A binder for this lipocalin/cytosolic fatty-acid binding domain-containing protein from Ditrysia faces a mixed surface. Aromatic rings and prolines lie among arginines and exposed loop backbone, so the binder must cover greasy patches without stranding polar groups.

Target sequence: MLIKHLIFAASFCVVHAYFTLPGKCPADVQLQQEFRLADFFGKWYQAYHYSSDEQQQNNCSVLELQTKPSGIYLNQSRIDRGLFHRYSIAKLEIPSNLEDAAKLNVKFFFENAPRRLRIRRYPFSVLATNYQYYATVYTCQYSPLTDKHFIYIWILSRNPILNDVSKELATKPLSQLGIDVTKIKKDDLTRCTPKYYEDSQTEPMTFRYPVPV

The starting design, a 70-residue minibinder with three helices: RRSLDDLSDDQVDSYWFVVSHYAANGASGDPELEELFDRIYDAADRGDADEFEDVLFEILDYIMAEEAAQ

Every structure and outcome here is computed by prediction, and none is measured. Edits are always to the binder, and each mutant is built on and compared with the best design so far.

## Mutant 1: position 24

What does Ala24→Arg do in helix 1, where alanine only grazes target Gln56? It is predicted to impair binding. The arginine finds no lasting partner, and the binder shifts, losing the hydrogen bond from its Trp16 to target Tyr122. The edit is dropped.

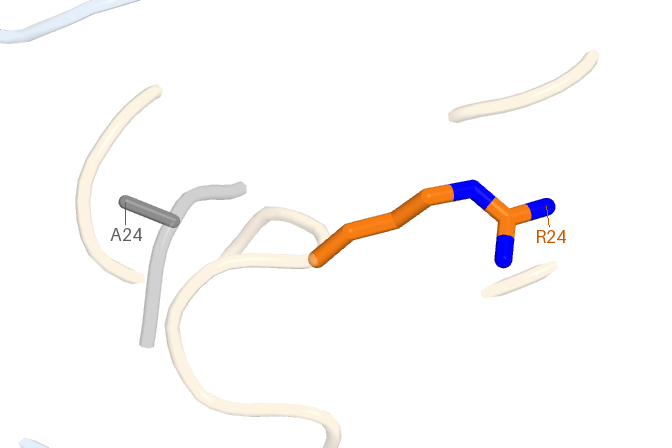
Ala24→Arg, with the old binder laid onto the new pose and no target residue near enough to draw; close-ups show old side chains gray, new ones orange and target residues blue. Each close-up shows one of several predicted models, with close polar atoms joined by dashes; the text counts only contacts that most of the models share.

## Mutant 2: positions 16 and 26

How do Trp16→Tyr and Gly26→Tyr fare in helix 1? Tryptophan rests on target Leu117, Arg120, Phe207 and Pro210 and hydrogen-bonds to Tyr122, while the glycine backbone bonds to target Tyr18.

The modelled interaction gets weaker, and both edits are dropped. Tyr16 keeps the packing and Tyr26 meets target His16, but both hydrogen bonds disappear, a possible cause.

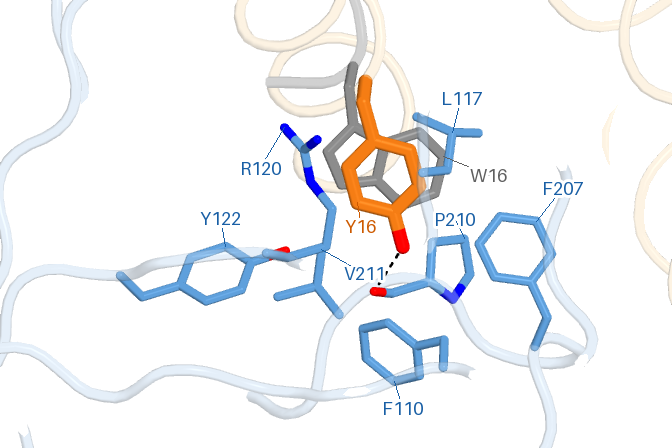
Trp16→Tyr among target Leu117, Arg120, Tyr122, Phe207 and Pro210.

## Mutant 3: positions 20 and 69

What follows from Ser20→Ala, against target Pro210, and Ala69→Leu, at a helix 3 position without steady contact? Predicted binding is about unchanged, and neither is kept. Ala20 still touches the proline, suggesting that the hydroxyl matters little here, and Leu69 finds no partner.

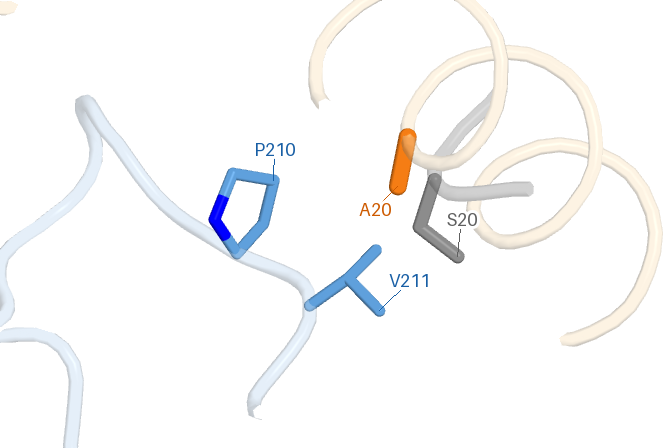
Ser20→Ala beside target Pro210 and Val211.

## Mutant 4: positions 56 and 69

What about Leu56→Met and Ala69→Trp in helix 3, where only the leucine brushes the target, at Leu117? The pair is predicted to destabilize the complex and is discarded. Met56 loses that touch, and Trp69 merely skims target His5 and Leu6. The binder shifts, breaking its Asp13 salt bridge to target Arg120, which may contribute.

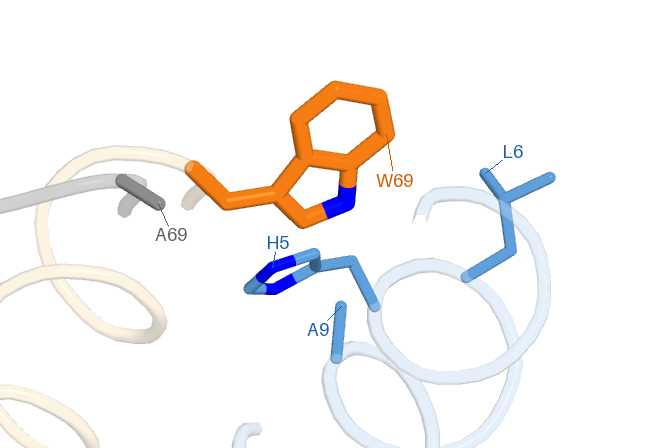
Ala69→Trp near target His5, Leu6 and Ala9, with the old binder laid onto the new pose.

## Mutant 5: positions 20 and 52

How does the site respond to Ser20→Arg and Phe52→Lys? Serine touches target Pro210, and the helix 3 phenylalanine lies on target Pro114, Leu117 and Phe207.

The modelled interaction gets far weaker, with no trustworthy placement of the binder. Putting charges against nonpolar surface is a plausible cause, though either edit could be responsible. Neither stays.

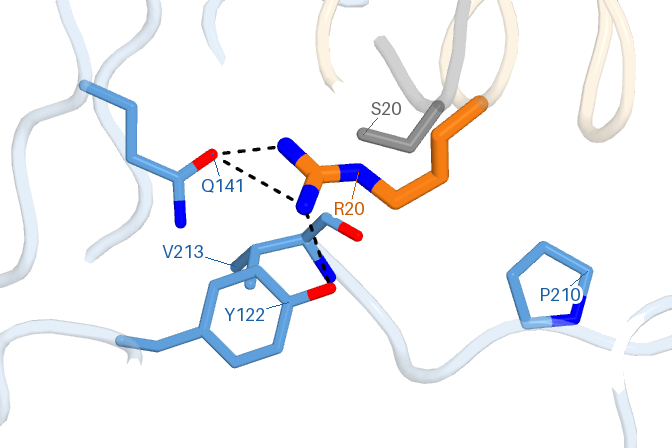
Ser20→Arg with target Tyr122, Gln141, Pro210 and Val213.

## Mutant 6: positions 49 and 67

What happens with Ala49→Glu and Glu67→Asp in helix 3? The alanine touches target Pro114, and the glutamate forms a salt bridge with target Lys148.

Together they are predicted to stabilize the complex, and both are carried forward. Glu49 keeps the proline contact and hydrogen-bonds to the backbone of target Arg115, perhaps anchoring that loop. Asp67 retains the bridge and adds target Thr146. As the binder shifts, its Trp16 trades the bond to target Tyr122 for one to the Phe207 backbone. The credit cannot be divided from this mutant.

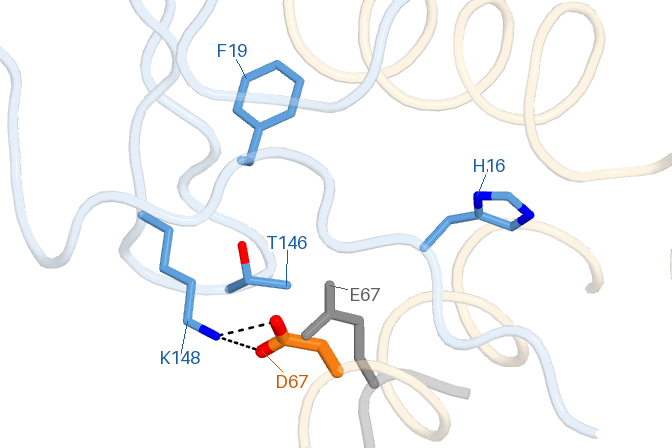
Glu67→Asp near target Thr146 and Lys148.

## Mutant 7: position 52

What does Phe52→Leu do where the ring covers target Pro114, Leu117 and Phe207? It is predicted to impair binding severely, so phenylalanine stays. Leucine misses Leu117, and the binder's Trp16 loses its bond to the target backbone. This patch probably needs the ring's breadth as well as its hydrophobicity.

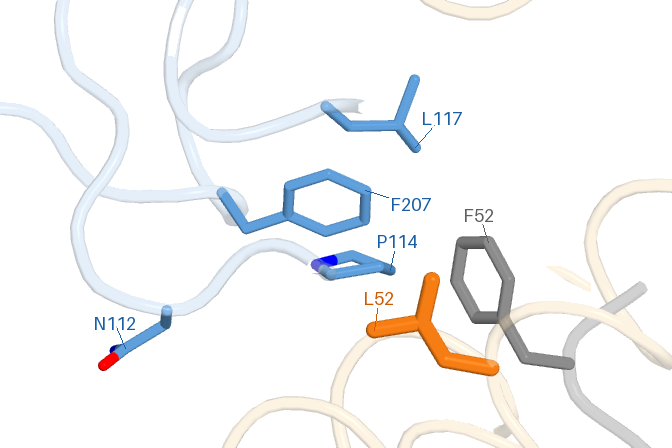
Phe52→Leu against target Pro114, Leu117 and Phe207.

## Mutant 8: position 17

How does Phe17→Asn fare in helix 1, where the ring contacts target Phe19, Tyr122, Gln141, Phe150 and Val211? The modelled interaction gets stronger, and the edit is kept.

Asn17 hydrogen-bonds to target Arg120, Gln141 and the Val211 backbone while nestling against Tyr18, Phe19 and Pro210. An amide both donates and accepts hydrogen bonds, so it probably satisfies polar groups that a phenyl ring can only cover.

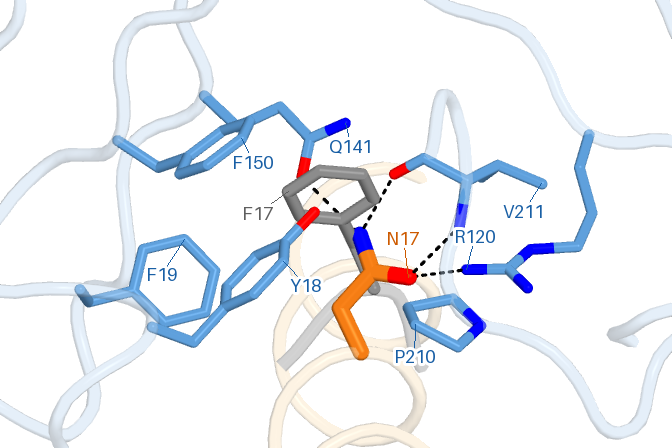
Phe17→Asn among target Tyr18, Phe19, Arg120, Gln141, Pro210 and Val211.

## Mutant 9: positions 16 and 26

What do Trp16→Tyr and Gly26→Tyr do in this background? Tryptophan now contacts target Leu117 and Phe207 and bonds to the latter's backbone, while glycine has no steady partner.

The pair is predicted to destabilize the complex greatly and is dropped. Tyr16 keeps the packing and adds target Arg120 but lacks the hydrogen bond, and Tyr26 engages nothing. The shift also separates binder Asn17 from target Phe19, so the harm may spread along the helix.

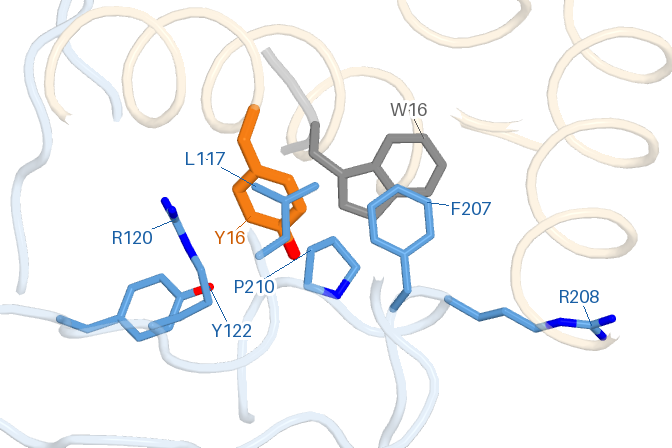
Trp16→Tyr near target Leu117, Arg120 and Phe207.

## Mutant 10: positions 22 and 45

What comes of Tyr22→Ile and Asp45→Pro? The tyrosine grazes target Val15, and the helix 2 aspartate pairs with target Arg208.

Predicted binding is much weaker, and neither edit survives. Ile22 reaches target Tyr18, but Pro45 only brushes Asn112. Proline removes the salt bridge and may distort the helix, though its share of the loss is untested.

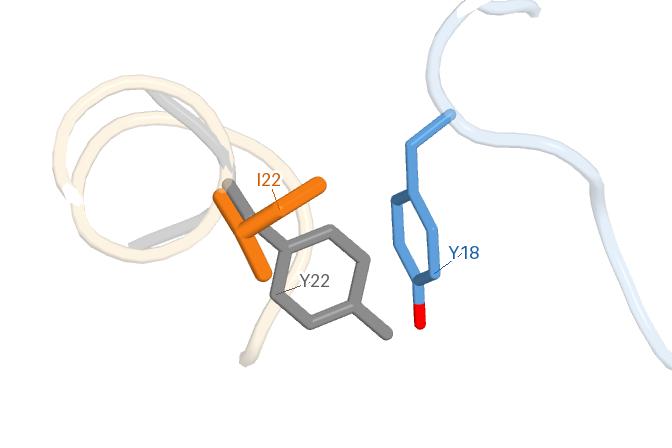
Tyr22→Ile beside target Tyr18, with the old binder laid onto the new pose.

## Mutant 11: position 49

What is the effect of Glu49→Thr, where glutamate touches target Pro114 and bonds to the Arg115 backbone? The modelled interaction weakens sharply, so glutamate stays. Threonine keeps the proline contact but seems too short for the hydrogen bond. The binder moves, and its Trp16 and Asn17 each lose a hydrogen bond too.

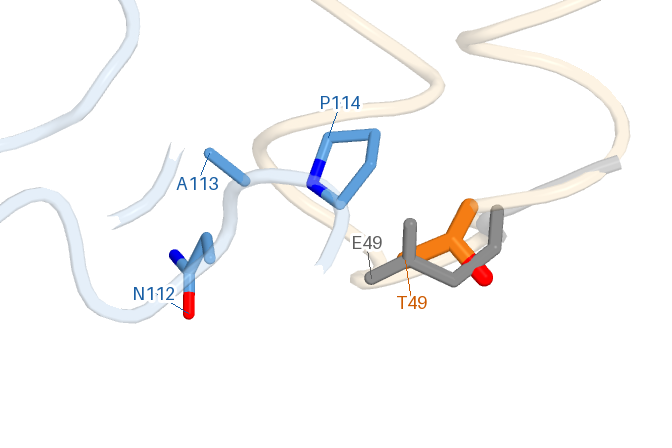
Glu49→Thr near target Asn112, Ala113 and Pro114, with the old binder laid onto the new pose.

## Mutant 12: positions 20 and 24

How do Ser20→Gln and Ala24→Arg combine? Serine lies against target Tyr209 and Pro210, while alanine has no steady contact.

The predicted complex is about as stable as before, and the pair is not adopted. Gln20 bonds to the target backbone at Arg208 and Tyr209, and Arg24 at Val213. Repulsion from target Arg78, or binder Asn17 losing target Phe19, may offset those gains.

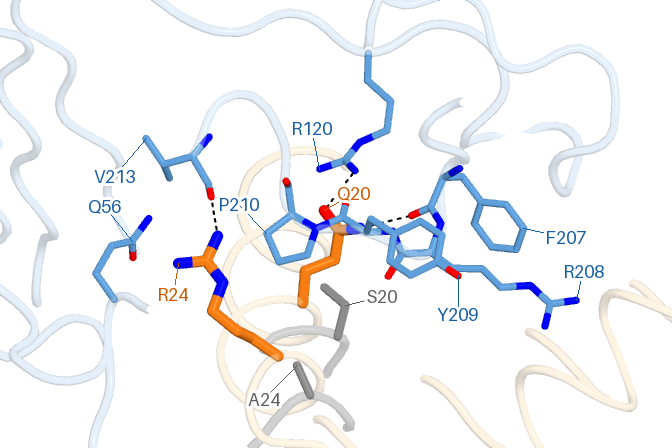
Ser20→Gln and Ala24→Arg near target Arg208, Tyr209, Pro210 and Val213.

## Mutant 13: positions 14 and 70

What about Ser14→His and Gln70→Lys? Serine lightly touches target Phe19 and Tyr142 to Pro144, and the terminal glutamine has no regular partner.

These edits are predicted to impair binding heavily and are dropped. His14 bonds to the target backbone at Tyr142, and Lys70 at Val15. Binder Asn17 and Ser20 each lose a packing contact, but the contacts do not explain so large a decline.

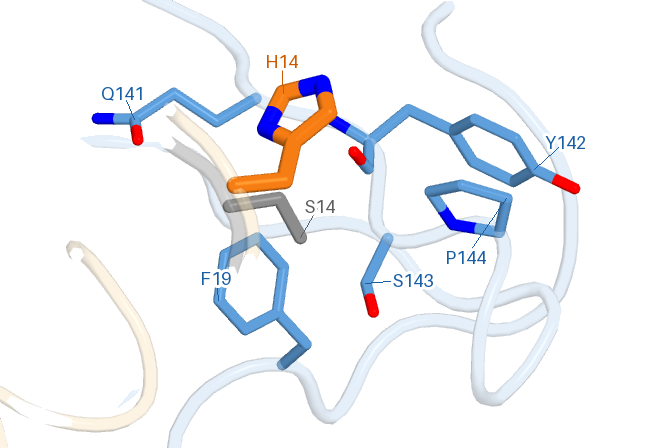
Ser14→His beside target Phe19, Tyr142, Ser143 and Pro144.

## Mutant 14: positions 15 and 30

What follows from Tyr15→Phe, against target Leu145, and Asp30→Asn, in a loop that skims target Phe12? The modelled interaction gets much weaker, and both are discarded. Phe15 still contacts Leu145, and Asn30 brushes target His16. Binder Trp16 and Asn17 lose hydrogen bonds as the binder shifts, though why such modest edits move it is unclear.

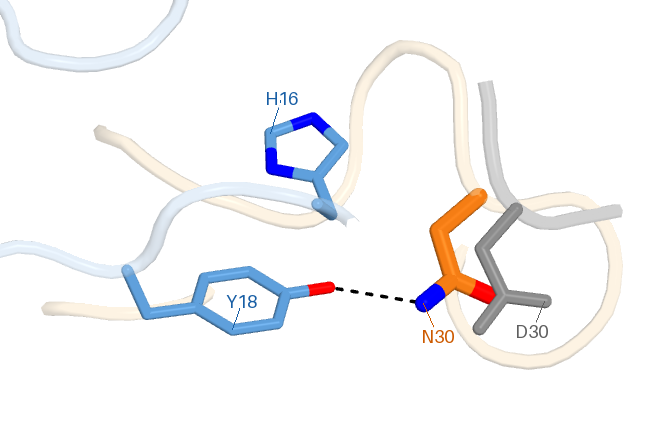
Asp30→Asn near target His16 and Tyr18, with the old binder laid onto the new pose.

## Mutant 15: positions 7 and 49

How do Leu7→Phe and Glu49→Met fare? The leucine's backbone bonds to target Arg116, while glutamate holds target Pro114 and the Arg115 backbone.

The pair is predicted to destabilize the complex markedly and is not kept. Phe7 preserves its bond, whereas Met49 lies on target Ala113 and Pro114 without one. As with threonine, the missing carboxylate is a likely cause, although Phe7 may contribute.

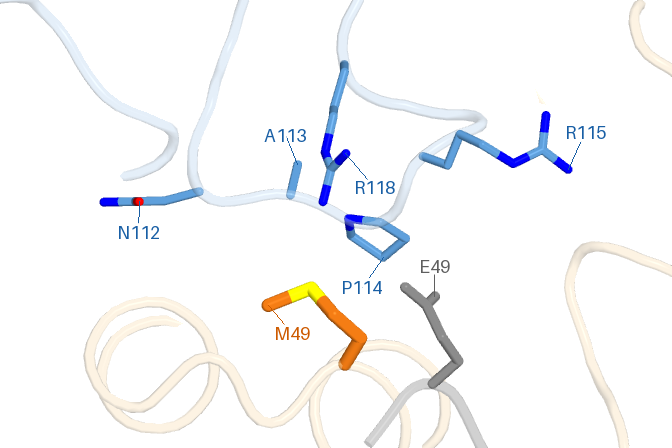
Glu49→Met near target Ala113, Pro114 and Arg115.

## Mutant 16: positions 13 and 24

What do Asp13→His and Ala24→Arg do in helix 1? Aspartate holds target Arg120 through packing, a salt bridge and a backbone hydrogen bond, while alanine has no steady partner.

They are predicted to improve binding, and both are carried forward. His13 lies against Arg120 and bonds to the backbone of target Arg116. Arg24 packs against target Arg81 and Pro210 and bonds to the Val213 backbone, despite the positive charges of Arg78 and Arg81 nearby. Since Arg24 brought no gain in earlier mutants, any benefit from it probably depends on context.

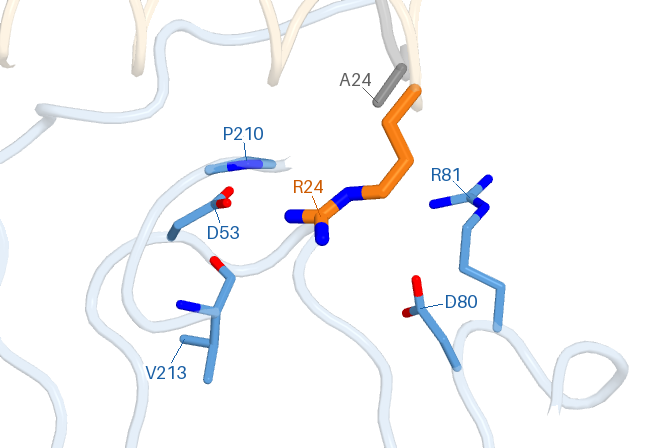
Ala24→Arg near target Arg81, Pro210 and Val213.

## Mutant 17: positions 16 and 40

What results from Trp16→Tyr with Ile40→Leu? Tryptophan holds target Leu117 and Phe207, including the backbone bond, and the helix 2 isoleucine has no steady target contact.

The modelled interaction gets far weaker, and both are dropped. Leu40 stays off the target. Tyr16 keeps the hydrogen bond this time, so losing it cannot explain every tyrosine result. Binder Asn17 slips from target Tyr18 and Phe19, hinting that the larger indole helps seat the helix, though Tyr16 is never tested alone.

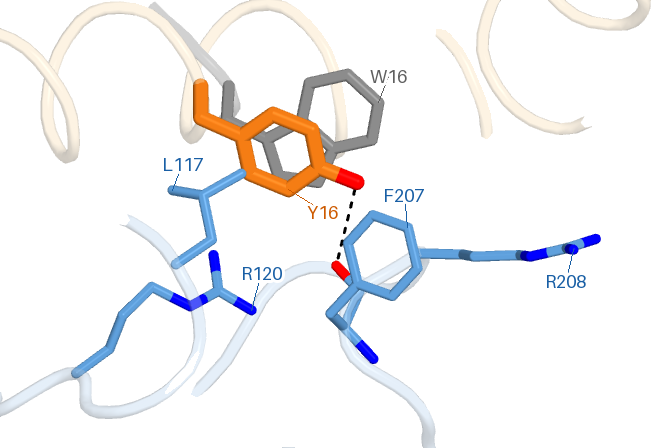
Trp16→Tyr among target Leu117, Arg120, Phe207 and Arg208.

## What the target wants

Mutant 16 is the best design overall. It carries Asp13→His, Phe17→Asn, Ala24→Arg, Ala49→Glu and Glu67→Asp, and is predicted to bind far more strongly than the start, with a confidently modelled interface.

Its sequence: RRSLDDLSDDQVHSYWNVVSHYARNGASGDPELEELFDRIYDAADRGDEDEFEDVLFEILDYIMAEDAAQ

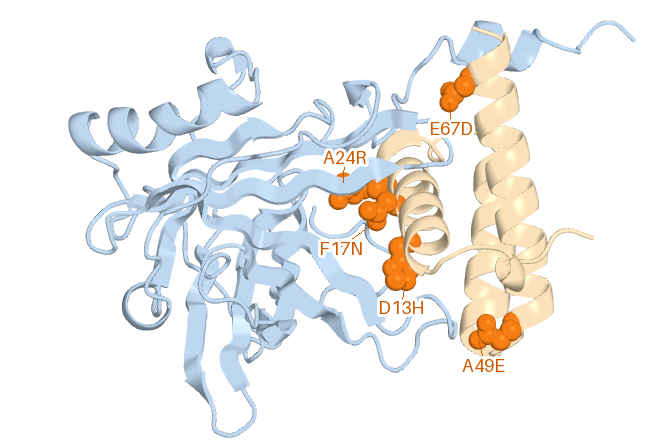
The whole final complex, with the target pale blue, the binder pale orange and side chains that differ from the start as orange spheres.

The predictions favor large aromatics over the target's nonpolar patch: binder Trp16 on Leu117 and Phe207, and binder Phe52 on Pro114 and Leu117. They favor a small amide at binder position 17, bonding to target Arg120, Gln141 and Val211, and glutamate at 49, reaching the target's Arg115 backbone. These two aromatics and two polar residues appear to carry the interface, with His13 and Arg24 favored as a pair. Binder Asp9 and Asp45 add salt bridges to target Arg116 and Arg208, while position 20 tolerates alanine or glutamine in the combinations tried.

The predictions argue against shrinking the aromatics at 16 and 52, removing the carboxylate at 49, or putting positive charges at 20 and 52 together. Extra hydrogen bonds do not guarantee a predicted gain, particularly when the packing around binder Asn17 is disturbed.